# Reading an antibody interface with an Escherichia tail fiber assembly protein

One loop aspartate stands out on this Escherichia tail fiber assembly protein. In the starting antibody Fv, the heavy chain pairs with its charge while the light chain hydrogen-bonds to its backbone.

Target, possibly one domain of the protein: MINIKNFTPYIPENPPVAWASYLISEDGQDWYECQTQFAEDTYKVAYGSDGIVRSISGDVSALFPLNMSVAEVESLPDGADIDGNWVFDGESVVARTLTAEEWQANAESQRSALISD

Starting Fv: VH: QVQLQQSGPRLVRPSQTLSLTCAISGDSILNLKAAWSWIRQSPSRGLEWLGRTKFRLVWRNDYAVSVKSRITVNPDTSRNQFTLQLNSVTPEDTALYYCARLPFNQDEGTTSYFDYWGQGTLVTVSS VL: QSALTQPASVSGSPGQSITISCTGTSSGKEPYIFINWYQQHPDKAPKVLLYENNKRASGVSSRFSGSKSGNTASLTISGLQAEDQADYHCSSEKLGGQYVFGGGTKLTVL

Predicted starting complex, target first:
Amino acid sequence: MINIKNFTPYIPENPPVAWASYLISEDGQDWYECQTQFAEDTYKVAYGSDGIVRSISGDVSALFPLNMSVAEVESLPDGADIDGNWVFDGESVVARTLTAEEWQANAESQRSALISD
Amino acid sequence: QVQLQQSGPRLVRPSQTLSLTCAISGDSILNLKAAWSWIRQSPSRGLEWLGRTKFRLVWRNDYAVSVKSRITVNPDTSRNQFTLQLNSVTPEDTALYYCARLPFNQDEGTTSYFDYWGQGTLVTVSS
Amino acid sequence: QSALTQPASVSGSPGQSITISCTGTSSGKEPYIFINWYQQHPDKAPKVLLYENNKRASGVSSRFSGSKSGNTASLTISGLQAEDQADYHCSSEKLGGQYVFGGGTKLTVL
Repeated sequence: MINIKNFTPYIPENPPVAWASYLISEDGQDWYECQTQFAEDTYKVAYGSDGIVRSISGDVSALFPLNMSVAEVESLPDGADIDGNWVFDGESVVARTLTAEEWQANAESQRSALISD
Repeated sequence: QVQLQQSGPRLVRPSQTLSLTCAISGDSILNLKAAWSWIRQSPSRGLEWLGRTKFRLVWRNDYAVSVKSRITVNPDTSRNQFTLQLNSVTPEDTALYYCARLPFNQDEGTTSYFDYWGQGTLVTVSS
Repeated sequence: QSALTQPASVSGSPGQSITISCTGTSSGKEPYIFINWYQQHPDKAPKVLLYENNKRASGVSSRFSGSKSGNTASLTISGLQAEDQADYHCSSEKLGGQYVFGGGTKLTVL
């Protein structure tokens, strides 16, 4: 399965469309040119440096992975979304696990809301 | 402002080819962040996406499974337009045909919607 | 037959709230993750209301809201007005570069 990492803005030497925005991956692939590598019948997942999934489409050309990586997966878990609750772990999309600090902050916020009632 | 203007015959005989044209103004068919689609509507089937063409440094086409053996969508860069050809039509192909743009929004994620539509062309397939 | 099922018609009175459902009936591996909603007045092309289940397109009134739970998405129109009388279509992307629309719902304002 395809996993192309860290697309960032660049200006090609001879851009085929002068006014378009271009991205290049960490390993030197142009975003528009590399799209042919992806299969039609898969999900394409854009994820940030923190692994958090920010975009999902069955059509790779629907993505514009500015400062993100793009992976190909055959399936998604029930309830997958792009609202920060899911991560790409290197093989699949999985539910995001809160850090201990995030868990503590959520628990304290919930306790404060109940006490103030 | 993007406008999509449709043209083509409104009556086609069974077994012939339905051909429609969609002319684009206010945008380019070479827009790397768009796809150009045909959608039809009938009382029995509702809205039905038929296919698209898009430019991603090469031309790529996608077609609905139900019509894949009979459909072609062709870009025309010199006239900034695209066409629908649907072969071997039957009365079941009678419908209101639309062309539409599907843009890709960087700021709103990857999900997109058909934002500009042509005026619609009612095509009747009848002897 | 559409893989997205909508009621054929709904009705409401001015000022009321109504909800239109859109249920995925796929037997397979293609969950409909993101649902878009279109409004269509007679003799006009559809116009987008919502995308990504609950996000409003530019210029769309806050009276239109959306949600999704499991395989069922919902469009809710609050403070119903006569001009809301129209057809409403849900849609989603499918794998293989496909798109699908629901069968459509006719809303009548009485």

Every structure and outcome here is a computed view of the interface, not a laboratory measurement. H: and L: mark the binder's heavy and light chains, and target residues have no prefix. Numbering is sequential along each chain.

The aspartate is D59, and its partners are H:R52, H:K54 and L:E93. Elsewhere the heavy chain covers V17, A20 and Y32, and the light chain meets Y43, L76 and I82. Each variant is built from and compared with the baseline, the best design so far.

## H:L57W and L:P31W

Q: Could you tell me whether H:L57W with L:P31W makes a weaker binder?

A: Yes, the prediction is weaker, so the start remains the baseline. In CDR-H2, H:W57 keeps leucine's contacts with P16 and Y32, reaches Y22 and D30, and hydrogen-bonds to E33. In CDR-L1, L:W31 only grazes Y43, where proline rested. H:K54 loses its bonds to D59 and S61, suggesting that the added bulk disturbs polar pairing.

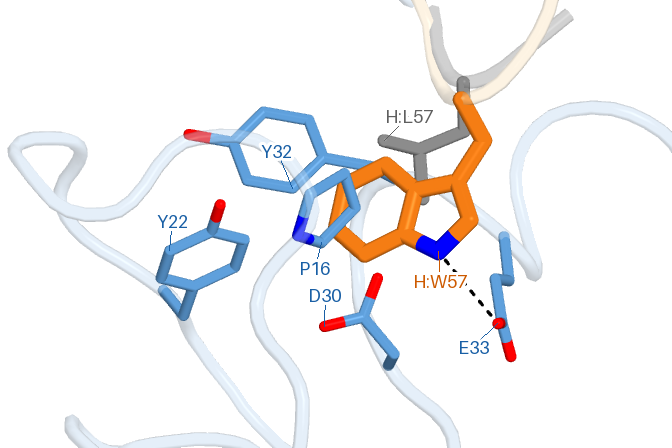
H:L57W, with the old side chain gray, the new one orange, and target residues P16, Y22, D30, Y32 and E33 blue. In every panel, a dashed line is a polar contact in that particular model; a bond that most other predictions lack is treated as absent in the text.

## L:G97N

Q: If L:G97N were made, would binding suffer?

A: No, predicted binding improves, and this becomes the baseline. The CDR-L3 glycine has no stable contact, and asparagine merely brushes E40, G58 and D59. The benefit may be indirect: L:I33 and the L:E30 backbone engage Y43, although L:E30 nears the like-charged D78 and L:E93 loses its bond to the D59 backbone.

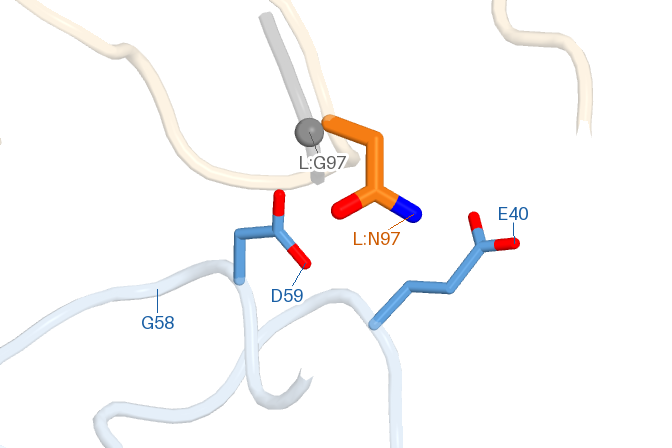
L:G97N beside target E40, G58 and D59.

## H:F55I and H:G109A

Q: Do H:F55I and H:G109A do anything to binding at all?

A: Yes, they weaken it in the model, and neither is kept. In CDR-H2, isoleucine loses phenylalanine's contact with V17. In CDR-H3, alanine meets S55, whereas glycine skimmed I82. L:E30 also loses its bond to Y43. Either the missing ring or the added methyl could be responsible.

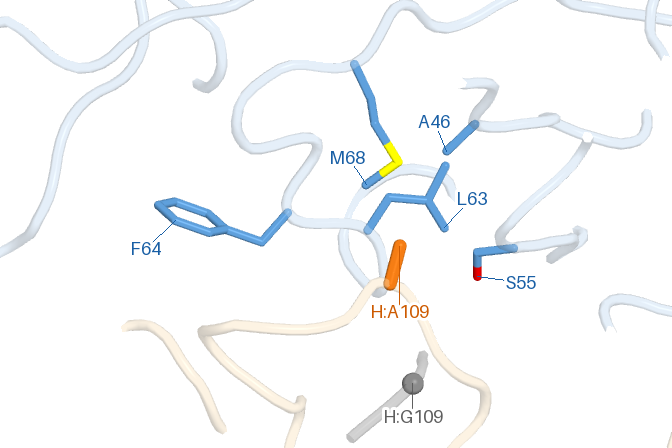
H:G109A, with the old binder overlaid on the new pose, near target S55, L63 and F64.

## L:F34H and L:G96A

Q: What happens when the binder carries L:F34H and L:G96A?

A: Predicted binding deteriorates sharply, so the baseline stays. In CDR-L1, the more polar histidine keeps phenylalanine's contact with I82 but drops D81. L:A96 in CDR-L3 preserves glycine's backbone bond to E40. L:E30 and L:I33 release Y43, which may contribute, but the contacts do not explain so large a loss.

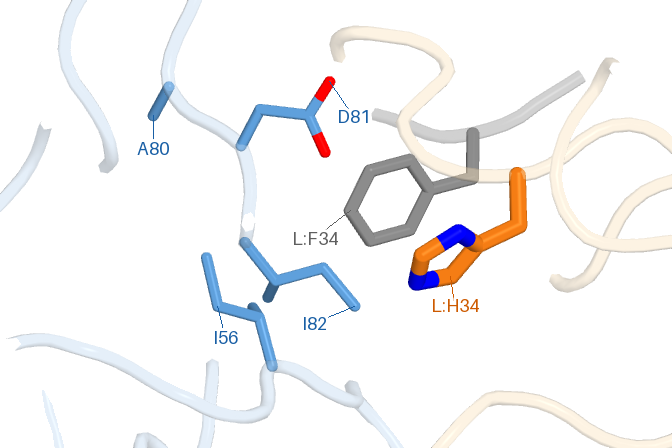
L:F34H among target I56, A80, D81 and I82.

## H:P103F and L:P31K

Q: Is the effect of H:P103F with L:P31K enhancing, neutral or detrimental?

A: Enhancing, as computed, and both join the baseline. Where proline only grazed Y43, L:K31 lies along Y43 and L76, forms hydrogen bonds with both, and makes a salt bridge to D78. Lysine's hydrocarbon stem and charged tip plausibly suit this hydrophobic patch with its acidic rim. The gain comes despite H:K54 losing its bonds to D59 and S61. H:103 in CDR-H3 has no lasting contact before or after, but could contribute through loop shape.

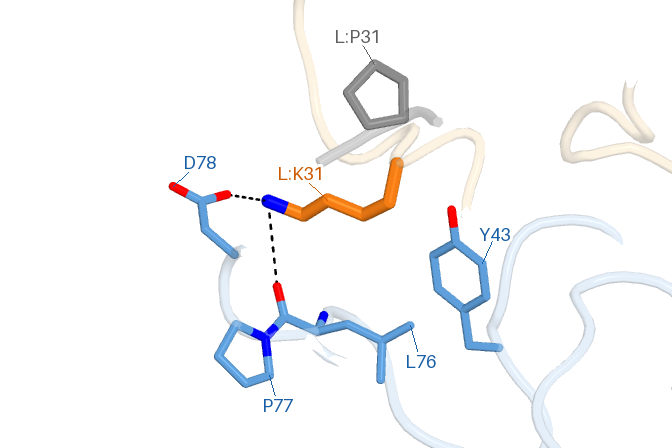
L:P31K with target Y43, L76, P77 and D78.

## H:L32D and H:R60K

Q: Are H:L32D and H:R60K a gain-of-affinity pair?

A: No, predicted affinity is about unchanged, and the baseline stands. In CDR-H1, aspartate gives up leucine's contacts with V17, A20 and Y32 and just reaches W19. In CDR-H2, lysine loses arginine's bond to the Y32 backbone and brushes E40. New packing by H:L30 on W19, and H:L57 on V17 and Y22, may compensate.

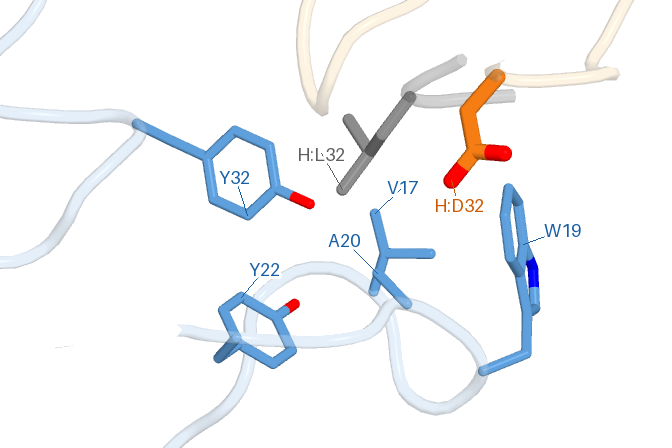
H:L32D near target V17, W19, A20 and Y32.

## L:I33L and L:F34N

Q: Might L:I33L with L:F34N make this a weaker binder?

A: Not weaker, just about equivalent in the model, and neither is kept. L:L33 retains isoleucine's contact with I56 and adds Y43 and L76, while L:N34 loses the ring's contact with I82. Broader hydrophobic packing at one position may offset the loss next door.

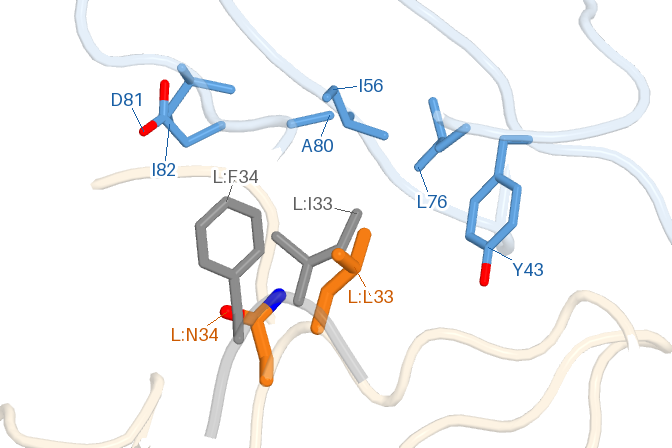
L:I33L and L:F34N facing target Y43, I56, L76 and I82.

## H:A34V

Q: Would binding suffer if H:A34V were made?

A: No, it is expected to hold steady, and alanine stays. Neither side chain settles against the target at this CDR-H1 position, so the extra carbons probably have nothing to grip there.

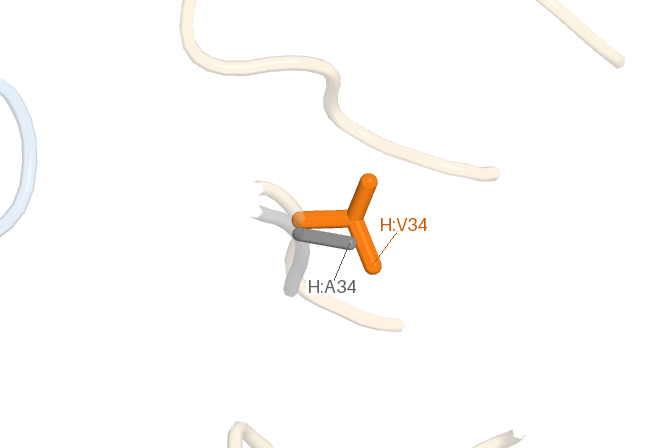
H:A34V, with no target residue close enough to draw.

## H:T111G

Q: Does H:T111G affect binding at all?

A: Not really: it is predicted to be neutral and is set aside. This CDR-H3 position makes no steady contact as threonine or glycine. H:Q106 loses its contact with L63, apparently at little cost.

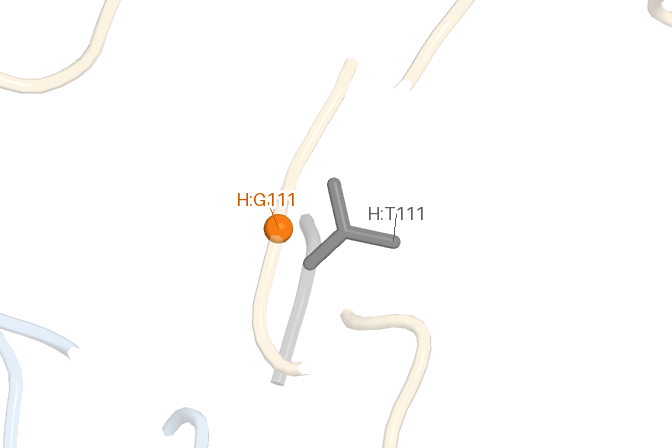
H:T111G, with no target residue within drawing range.

## L:I33Y and L:G96D

Q: What becomes of binding with L:I33Y and L:G96D?

A: Modelled binding deteriorates, and both are dropped. L:Y33 meets A80 in place of I56, and L:D96 loses glycine's backbone bond to E40. Neighbouring CDR-L1 residues lose contacts with Y43 and E74, though H:K54 regains its polar bonds. Tyrosine may be too bulky, or E40 and D41 may repel the aspartate; the pair cannot separate these explanations.

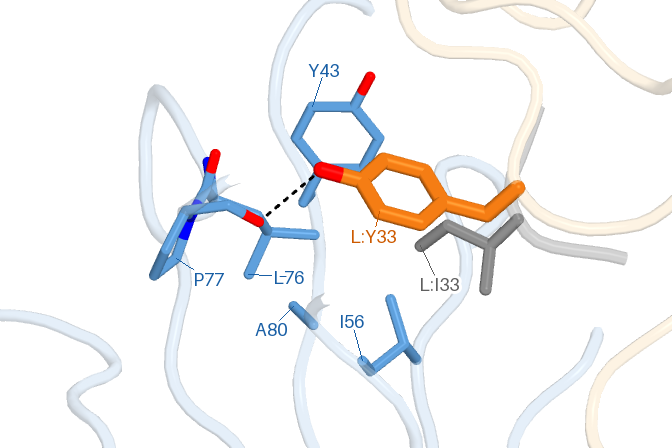
L:I33Y among target Y43, I56, L76 and A80.

## H:F55V and L:I33V

Q: How would you classify H:F55V with L:I33V: enhancing, neutral or detrimental?

A: Neutral by prediction, so the baseline holds. H:V55 loses the V17 contact, and L:V33 trades isoleucine's packing against I56 for glancing contact with I56, L76 and A80. L:L95 now meets T42 and L:Y99 bonds to D59, perhaps compensating. The H:F55 ring appears dispensable here, so its loss alone is a doubtful explanation for the H:F55I variant.

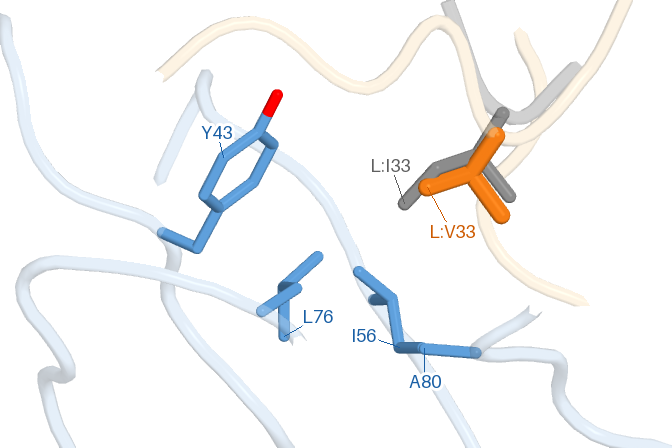
L:I33V beside target Y43, I56, L76 and A80.

## H:L32I and L:G96K

Q: Do H:L32I and L:G96K bring a gain in affinity?

A: No, computed affinity is much the same, and neither is kept. H:I32 retains A20 and Y32 but loses V17. L:K96 preserves the backbone bond to E40 and adds contact with D41. Glycine therefore seems unnecessary at L:96, where lysine plausibly suits the acidic surroundings, and size alone cannot explain the alanine or aspartate variants.

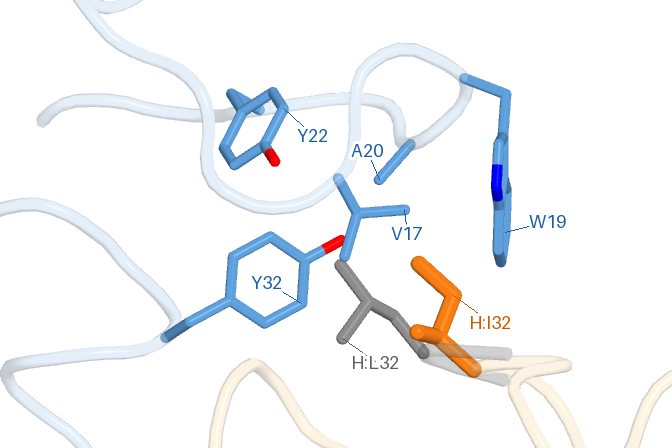
H:L32I with target V17, W19, A20 and Y32.

## H:T110S

Q: I wonder, does H:T110S make the binder weaker?

A: Not weaker, just comparable in the prediction, and the baseline stays. This CDR-H3 threonine lies against S55, I56, S57 and L63. Serine keeps only the S55 contact and the hydrogen bond to the I56 backbone, suggesting that threonine's methyl brings little net benefit.

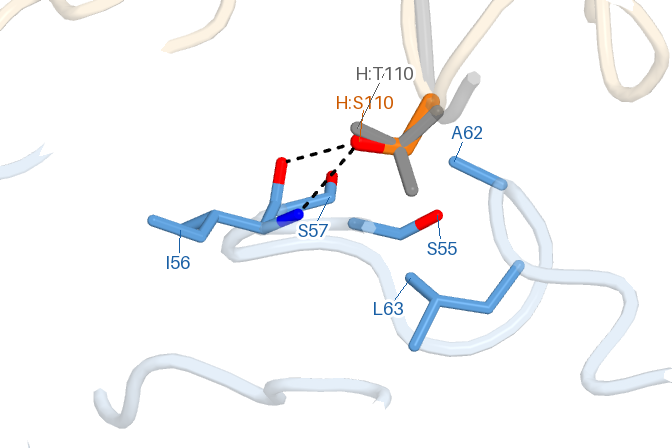
H:T110S against target S55, I56, S57 and L63.

## H:L57V and L:E93R

Q: If H:L57V and L:E93R were made, would binding suffer?

A: No, modelled binding holds steady, and neither is adopted. H:V57 keeps P16 but exchanges Y32 for E33. In CDR-L3, arginine retains glutamate's bond to S57, loses the one to G58, and rests against D59. Removing a like charge there might be expected to help, but no salt bridge forms, and losses at H:Q106 and L:E30 may cancel any benefit.

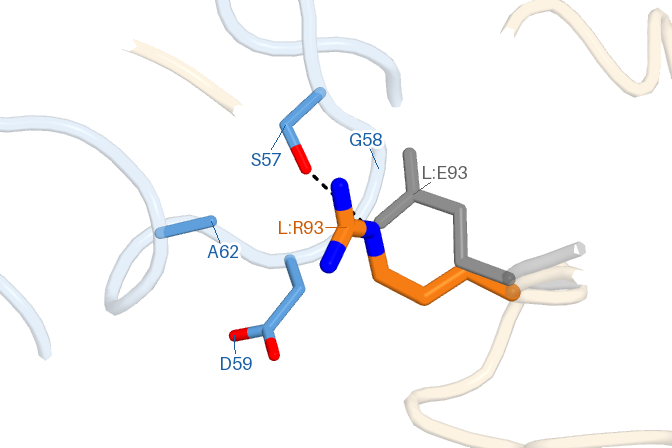
L:E93R near target S57, G58, D59 and A62.

## H:R56Y and H:F104Y

Q: Do H:R56Y and H:F104Y change binding at all?

A: Not really: the computed effect is neutral, and the baseline stands. In CDR-H2, H:Y56 keeps arginine's contact with Y32, reaches S61 and hydrogen-bonds to W31 and Q35. In CDR-H3, H:Y104 keeps A62, leaves S61 and bonds to D59. The new hydrogen bonds may only repay the cost of taking polar groups out of water.

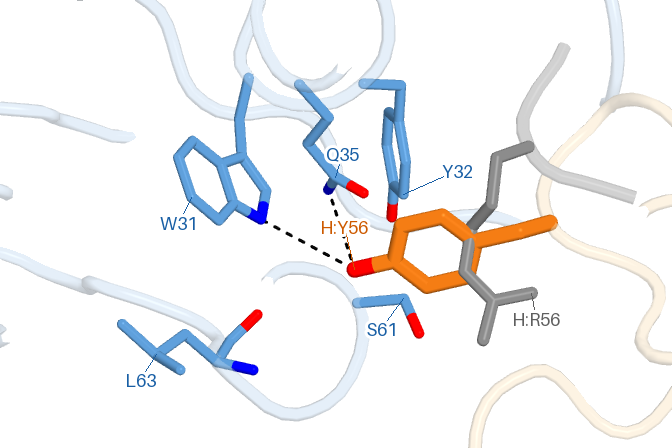
H:R56Y among target W31, Y32, Q35 and S61.

## H:T110G and H:T111G

Q: What happens to binding with H:T110G and H:T111G together?

A: It is predicted to improve, and both enter the baseline. H:G110 gives up threonine's packing and its bond to I56, only skimming that surface, while H:111 still has no steady contact. H:K54 regains its bonds to D59 and S61, and H:L30 meets W19. Since H:T111G alone is neutral, H:T110G seems necessary for the gain, though it may need its partner. Glycine perhaps permits a backbone shape that threonine and serine disfavor.

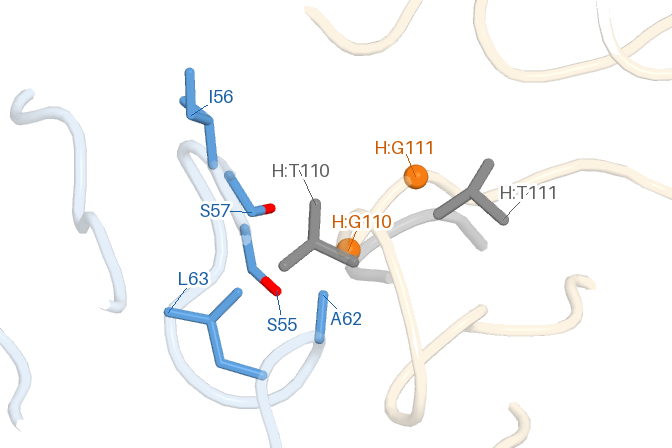
H:T110G and H:T111G beside target S55, I56, S57, A62 and L63.

## H:R56N and L:N97S

Q: Is H:R56N with L:N97S enhancing, neutral or detrimental?

A: Neutral in the model, so neither is kept. H:N56 exchanges arginine's hold on S61 for contact with Y32 and a hydrogen bond to Q35, perhaps balancing the polar bonds that H:K54 loses. L:S97, like asparagine, only brushes E40 and D59.

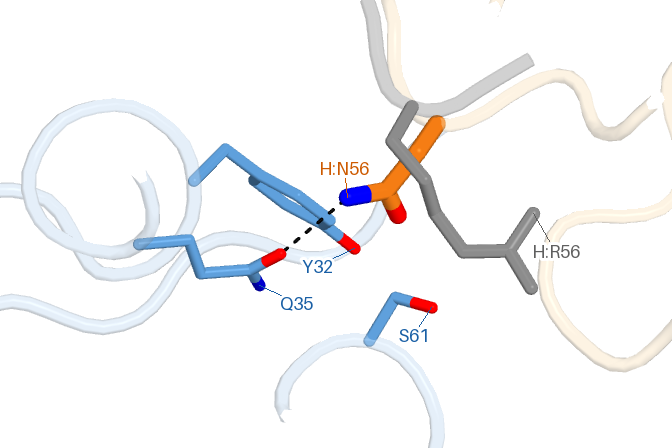
H:R56N with target Y32, Q35 and S61.

## The resulting design

The best design carries L:G97N, H:P103F, L:P31K, H:T110G and H:T111G. It ranks far above the start, and its interface is predicted with confidence.

Final Fv: VH: QVQLQQSGPRLVRPSQTLSLTCAISGDSILNLKAAWSWIRQSPSRGLEWLGRTKFRLVWRNDYAVSVKSRITVNPDTSRNQFTLQLNSVTPEDTALYYCARLFFNQDEGGGSYFDYWGQGTLVTVSS VL: QSALTQPASVSGSPGQSITISCTGTSSGKEKYIFINWYQQHPDKAPKVLLYENNKRASGVSSRFSGSKSGNTASLTISGLQAEDQADYHCSSEKLGNQYVFGGGTKLTVL

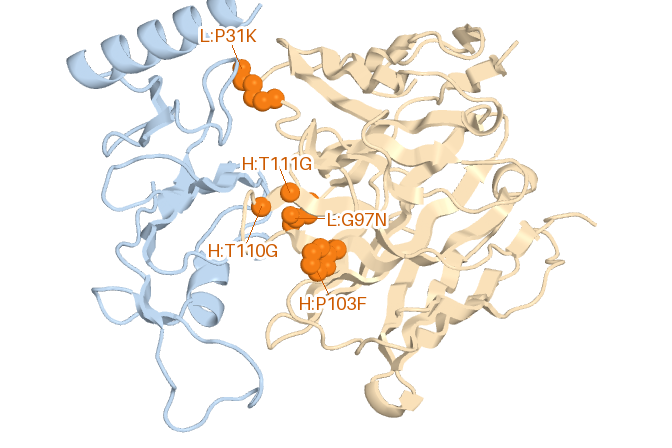
The whole final complex, with the target pale blue, the binder pale orange, and side chains that differ from the start as orange spheres.

## What this target wants from a binder

On the light chain, the predictions favor lysine at L:31, spanning Y43 and L76 to reach D78, although it is tested only alongside H:P103F. They also favor an aliphatic residue at L:33, with L:F34 covering I82 and L:L95 against Y43. Glycine or lysine at L:96 can hold the backbone bond to E40, and a small polar residue suits L:97.

On the heavy chain, the favored design sets the positive H:R52 and H:K54 against D59. Hydrophobic H:L30, H:L32, H:F55 and H:L57 cover the patch of V17, W19, A20 and Y32, which tolerates several substitutions. In CDR-H3, the predictions prefer glycines at H:110 and H:111, with the neighbouring backbone bonding to S55 and I56, and H:F104 and H:Q106 resting on A62.

The predictions disfavor paired tryptophans at H:57 and L:31, H:F55I with H:G109A, L:I33Y with L:G96D, and above all L:F34H with L:G96A. Each warning applies to the pair, since no variant isolates either member.